Engineer: The target is a bacterial PqqD family protein, and the binder is a nanobody.

Target sequence: MKITFSDCVVVPDGVLISQLQQESVILNLESEAYFGLDDVGTRFLTVLTSSDSIAAAYEKLRAEYDVDAEVLRRDILDLVDKLIDQGLLIHT

Starting nanobody: QVQLVESGGGLVQAGDSLRLSCAASGLTLSWYNTGWFRQAPGREREFVASIEKFISTTYGTDSVKGRFAISRDNAKNTMYLQMNSLKPEDTAVYYCAAFRGHIGRPSWDYWGQGTQVTVSS

Backbone model:
């Protein structure tokens, strides 16, 4: 995996996010790929895309969830990897 | 200690509906990839349906598509399998399972004991 905690992630052009209640759908308009996120996944994405880095997002999320630190770190990176693989996020 | 406990199985007629429940303790289901499998006598255990952690999009095997729906209630730490239009071919022991997937190597770490579903014609 080439994503590190110092990287940041952004939603690419042509990708739409629609939130219904606490869940969301992410759609790539060109490829028609889509991904549904539950309440935890939606919060992860919101914090990731509004933070200066994955590390900054991690610090915010660990204050919100009572989960082991290493578990949270891996879960964040796993979600980022999935969304990048689907063309729904890009890293810089 | 992690436990997954299925319930809701039973004997039903073809065309009936049934809802299976999988109650989890010792883990929080929203942080796991979760799914249902089934095993008929003399056959290998086969995949039925799944929900990945953080994901609300579900996957189901072709033979149950349109008839079975998997769902998860994070507040109750329970997942469900709604089975509609049941056929005798759906007769099996149904198992729920959970795993923590990471980097390219998912495995099903926890299994329930199973609940019997029998569909008579």
């Amino acid at each position: 995996m080439k994503i590190t905690f110092s990287d940041c992630v952004v939603v690419p052009d042509g990708v739409l996010i629609s939130q219904l209640q606490q869940e969301s759908v992410i759609l790539n308009l060109e490829s028609e790929a889509y991904f549904g996120l539950d309440d935890v996944g939606t919060r992860f994405l919101t914090v990731l895309t509004s933070s200066d880095s994955i590390a900054a997002a991690y610090e915010k999320l660990r204050a919100e969830y009572d989960v082991d630190a290493e578990v949270l770190r891996r879960d964040i990176l796993d979600l980022v990897d999935k969304l990048i693989d689907q063309g729904l996020l890009i890293h810089t | 200690q992690v436990q997954l406990v299925e319930s809701g199985g039973g004997l039903v007629q073809a065309g009936d509906s049934l809802r299976l429940s999988c109650a989890a303790s010792g883990l929080t289901l929203s942080w796991y990839n979760t799914g249902w499998f089934r095993q008929a006598p003399g056959r290998e255990r086969e995949f039925v349906a799944s929900i990945e952690k953080f994901i609300s999009t579900t996957y189901g095997t072709d033979s149950v598509k349109g008839r079975f729906a998997i769902s998860r209630d994070n507040a109750k730490n329970t997942m469900y399998l709604q089975m509609n239009s049941l056929k005798p071919e759906d007769t099996a022991v149904y198992y729920c399972a959970a795993f923590r997937g990471h980097i390219g190597r998912p495995s099903w770490d926890y299994w329930g004991q199973g609940t019997q579903v029998t569909v008579s014609s």

What is the site like?

Analyst: It combines a strand around Gly36 with helices bearing hydrophobic and charged side chains. Numbering is sequential along each chain, not an antibody scheme. Every structure and outcome here reflects a computed view of the interface, not a laboratory measurement.

Engineer: Take Phe54Gly/Ser56Thr/His102Gln/Ile103Ser. In the binder's CDR2, Phe54 lies against target Val40, Gly41, Phe44 and Asp75 and makes a backbone hydrogen bond with Asp38, while Ser56 bonds to target Gly36 and Leu37. In CDR3, His102 bonds to target Arg74 and Ile103 has no stable partner. Does binding rise?

Analyst: No, predicted binding falls sharply, and no reliable pose emerges. Losing the ring is a plausible cause, but the four replacements cannot be separated.

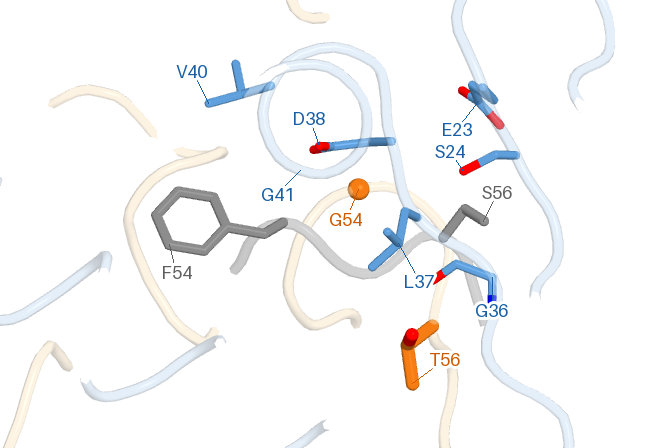
Phe54Gly/Ser56Thr is overlaid on the earlier pose near target Gly36 and Asp38, with old side chains gray, new ones orange and target residues blue. Throughout, dashed lines are the polar contacts of just the one model drawn; only those that persist from model to model count as bonds in the text.

Engineer: Binder Ile55 touches target Phe35. How does Ile55Arg rank against the working design?

Analyst: Far below it in predicted binding, with no dependable pose. A charge probably suits this hydrophobic spot poorly.

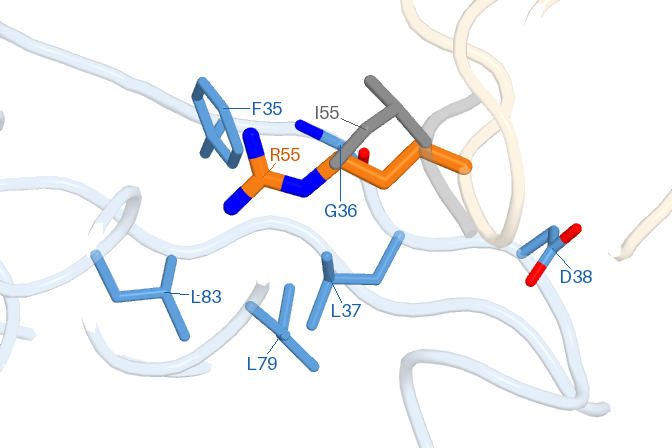
Ile55Arg is overlaid on the earlier pose near target Phe35, Leu37 and Leu79.

Engineer: Any benefit from Ile55Phe/Ser56Asn, at the positions meeting target Phe35, Gly36 and Leu37?

Analyst: No predicted benefit or harm, so the working design stays. Phe55 adds target Leu37, Leu79, Lys82 and Leu83. Asn56 keeps the backbone bond to target Gly36 but loses the bond to Leu37, so the effects may cancel.

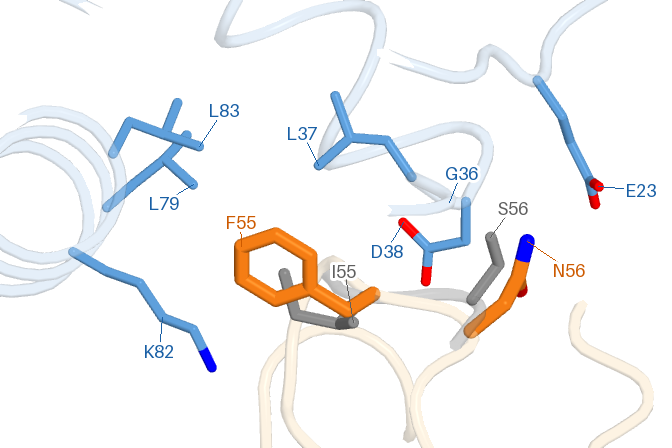
Ile55Phe/Ser56Asn is shown with target Gly36, Leu37, Leu79 and Lys82.

Engineer: Binder Glu52 forms a salt bridge with target Lys82. Should Glu52Pro go into affinity maturation?

Analyst: No, it is predicted to undermine binding badly, leaving the pose uncertain. Proline removes the charge and may also distort CDR2.

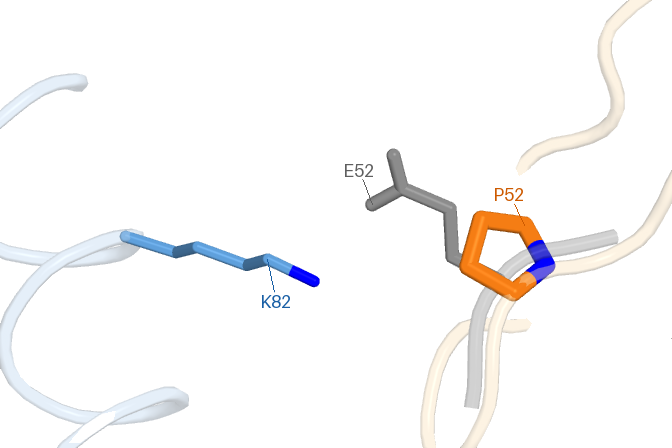
Glu52Pro is shown with target Lys82.

Engineer: Before I order Ile55Phe alone, changing the contact with target Phe35, does it hurt?

Analyst: No, it is predicted to help, and it joins the working design. The ring keeps Phe35 and reaches target Leu37, Leu79 and Lys82, probably filling the patch better, although binder His102 stops resting against target Arg74. This suggests Asn56 offset the gain earlier.

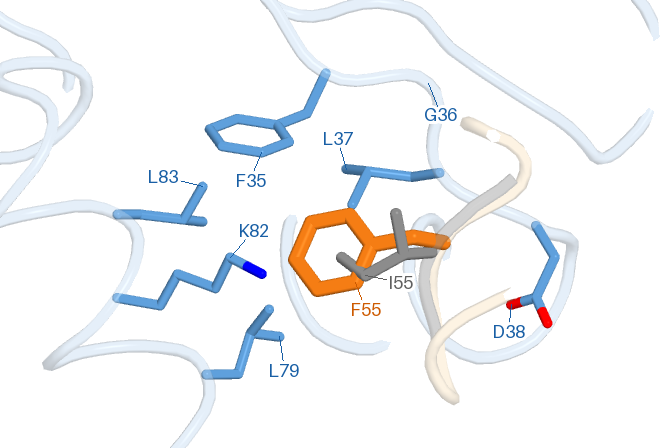
Ile55Phe is shown with target Phe35, Leu37, Leu79 and Lys82.

Engineer: Binder Lys53 forms a salt bridge with target Asp75. Would Lys53Tyr bind more weakly or more strongly?

Analyst: Much more weakly, the prediction says, with no settled pose. Tyrosine cannot supply the charge pairing, which likely matters here.

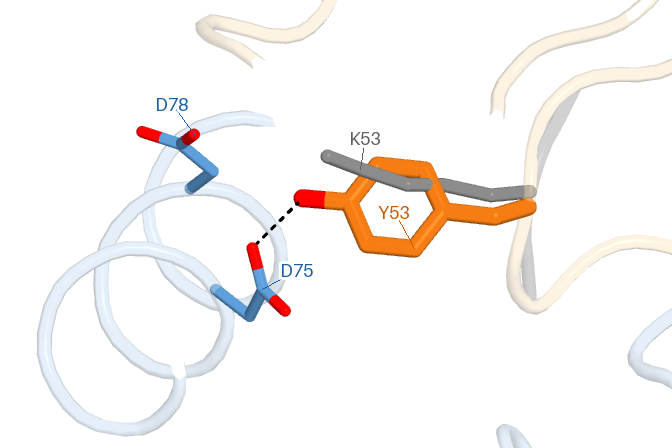
Lys53Tyr is shown with target Asp75 and Asp78.

Engineer: Phe54Ile/Phe55Tyr/Ser56Ile/Thr57Ser changes the rings against target Phe44 and Phe35, plus two residues bonded to target Gly36. Does binding rise?

Analyst: No, computed binding drops steeply, and the nanobody has no clear placement. Packing and strand pairing may both suffer, but no single replacement can be blamed.

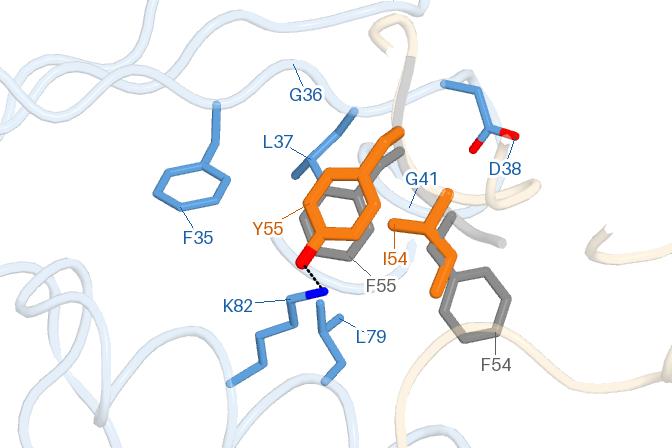
Phe54Ile/Phe55Tyr is shown with target Phe35, Leu37 and Gly41.

Engineer: Where does Phe54Lys rank? The old ring meets target Val40, Gly41, Phe44 and Asp75.

Analyst: Far below the working design in the prediction, without a trustworthy pose. Despite the nearby Asp75, this largely nonpolar pocket seems to prefer a ring to a charge.

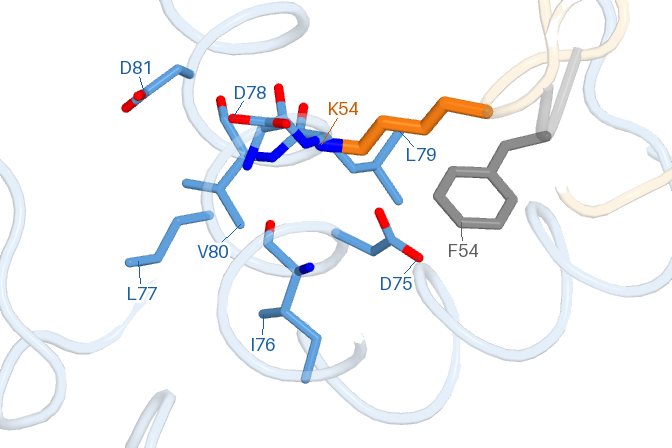
Phe54Lys is overlaid on the earlier pose near target Asp75, Asp78 and Leu79.

Engineer: Any benefit from Phe54Gly/Ser56Trp, replacing that ring and the serine bonded to target Gly36 and Leu37?

Analyst: None, it is a large predicted liability, and the pose is unresolved. Glycine would empty the pocket and tryptophan could crowd the strand, so either may contribute.

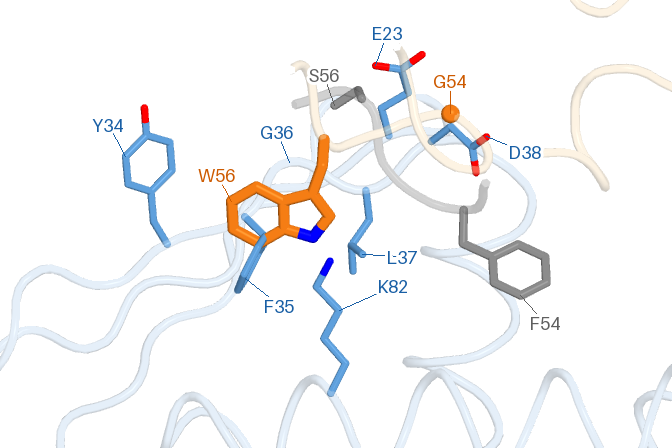
Phe54Gly/Ser56Trp is overlaid on the earlier pose near target Gly36, Leu37 and Asp38.

Engineer: In the working design's CDR1, Trp31 sits against target Phe44, Tyr65 and Val67. Should Trp31Phe go into maturation?

Analyst: Yes, it boosts predicted binding and is carried forward. Phe31 keeps all three partners, while binder Ser30 gains contact with target Val40 and binder Arg100 with target Val71. The smaller ring may let the loops settle closer.

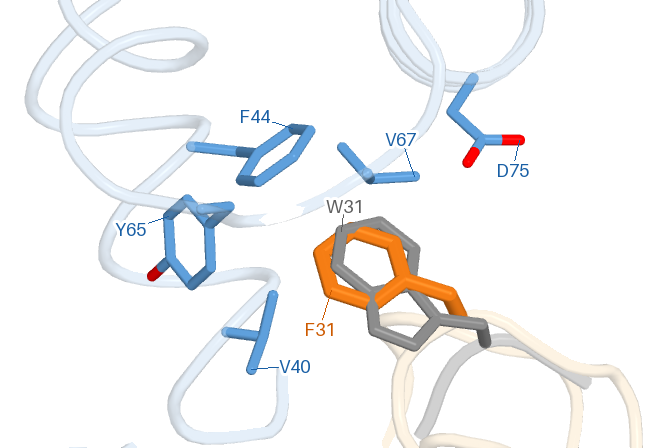
Trp31Phe is shown with target Phe44, Tyr65 and Val67.

Engineer: Before Phe54Met goes on the order sheet, does replacing the ring beside target Val40 and Phe44 hurt?

Analyst: Yes, modelled binding suffers. Methionine keeps the backbone bond and most of the packing but loses Val40. Binder Lys53 gains a salt bridge to target Asp78, which apparently cannot make up for the ring's broad surface.

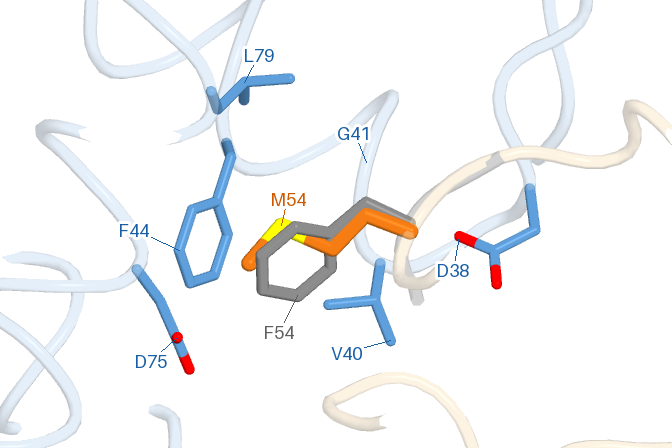
Phe54Met is shown with target Val40, Gly41, Phe44 and Asp75.

Engineer: Binder Ser30 touches target Val40, and binder Ser56 pairs with target Gly36. Is Ser30Ala/Ser56Thr weaker or stronger?

Analyst: Stronger, by prediction, so both enter the working design. Ala30 keeps Val40, which binder Asn74 now touches too. Thr56 retains the pairing and adds packing against target Leu37 and Asp38. Its extra methyl may help, as may the less polar alanine, but neither is isolated.

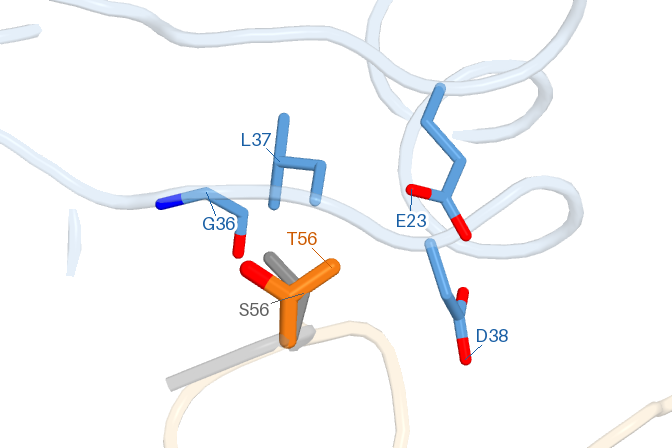
Ser56Thr is shown with target Gly36, Leu37 and Asp38.

Engineer: Does binding rise with Thr34Leu/Arg100Ser/Ile103Ser/Ser107Asp? Of these binder residues, only Arg100 has steady contacts, touching target Val71 and forming a salt bridge with Asp75.

Analyst: Yes, predicted binding rises, and all four are kept. None of the new residues consistently touches the target, but binder His102 now rests against target Asp75 and hydrogen-bonds to it. It may take over from the arginine, though the contacts do not fully explain the gain.

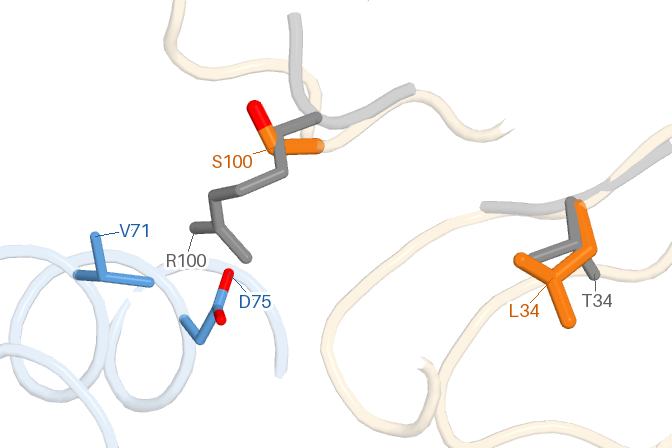
Arg100Ser/Thr34Leu is shown with target Val71 and Asp75.

Engineer: How does Phe55Tyr/Thr57Val rank? Binder Phe55 meets target Phe35, Leu37, Leu79 and Lys82, while binder Thr57 now has no regular partner.

Analyst: Far below the working design in computed binding. Tyr55 has the same partners and Val57 has none, so contacts leave this unexplained. Burying a hydroxyl or altering the loop's shape could be responsible.

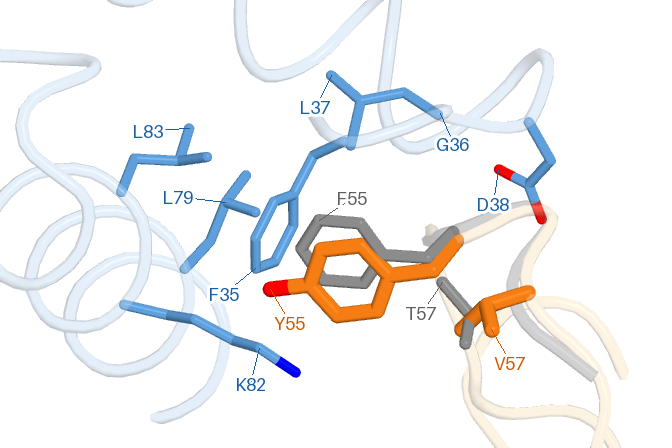
Phe55Tyr/Thr57Val is shown with target Phe35, Leu37, Leu79 and Lys82.

Engineer: Any benefit from Ala30Ile/Glu52Gln/Phe55Ala/His102Arg? On the target, the old residues meet Val40, Lys82, the Phe35 patch, and Arg74 with Asp75, respectively.

Analyst: None, it is a severe predicted liability with no reliable pose. Removing a salt bridge and a ring together is probably costly, though each replacement's share is unknown.

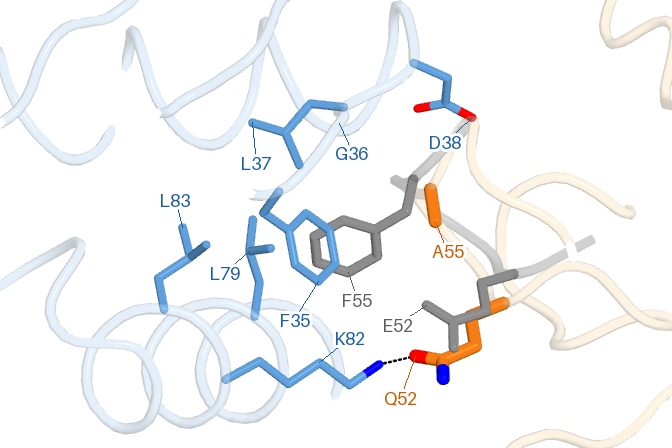
Phe55Ala/Glu52Gln is shown with target Phe35, Leu79 and Lys82.

Engineer: Should Phe31Thr/Thr56Asp go into maturation? Binder Phe31 touches target Phe44, Tyr65 and Val67, and binder Thr56 lies along target Gly36 to Asp38.

Analyst: No, it is expected to weaken binding greatly. Thr31 only grazes target Val67 and Asp75. Asp56 keeps the backbone bond but sits near the negative target Glu23. Lost packing and repulsion could both contribute.

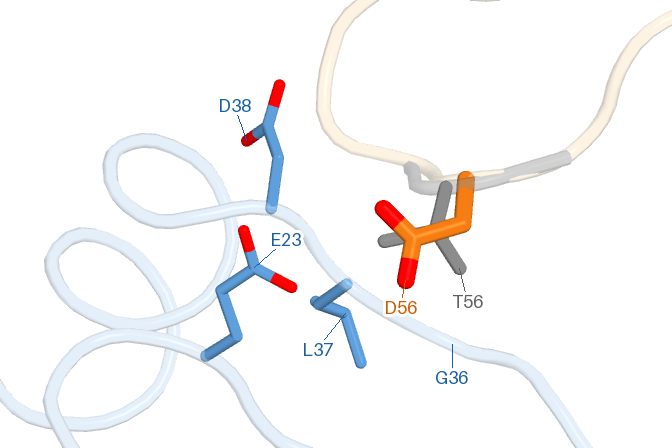
Thr56Asp is shown with target Glu23, Gly36 and Asp38.

Engineer: Which design is best overall?

Analyst: The one carrying Ser30Ala/Trp31Phe/Thr34Leu/Ile55Phe/Ser56Thr/Arg100Ser/Ile103Ser/Ser107Asp. It is predicted to bind far better than the start, with a confidently modelled interface.

Final sequence: QVQLVESGGGLVQAGDSLRLSCAASGLTLAFYNLGWFRQAPGREREFVASIEKFFTTTYGTDSVKGRFAISRDNAKNTMYLQMNSLKPEDTAVYYCAAFSGHSGRPDWDYWGQGTQVTVSS

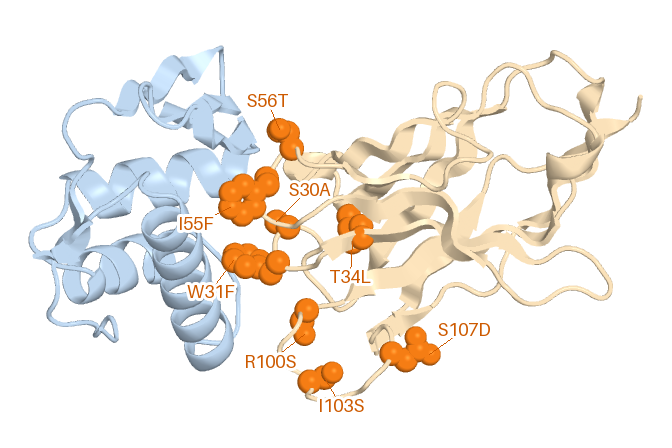
The whole complex shows the target in pale blue, the binder in pale orange and the side chains that differ from the start as orange spheres.

Engineer: What does this target want from a binder?

Analyst: The predictions favor three binder phenylalanines: Phe31 against target Phe44, Tyr65 and Val67, Phe54 against target Val40, Gly41 and Phe44, and Phe55 against target Phe35, Leu37 and Leu79. Backbone bonds from binder positions 54 and 56 hold CDR2 along target Asp38 and Gly36. Small, uncharged side chains suit binder positions 30 and 56, where alanine and threonine are favored as a pair.

Around that core, the predictions favor keeping binder Glu52 opposite target Lys82, and binder Lys53 and His102 beside target Asp75. The binder's framework adds Arg72 and Asn74 near target Asp38, while binder Arg100 appears dispensable, at least alongside its companion replacements. They disfavor positive charge at binder positions 54 and 55, giving up the ring at 54, and disrupting the CDR2 salt bridges. Tyrosine at 55, threonine at 31 and bulky or acidic residues at 56 also look risky, though that evidence comes only from combined replacements.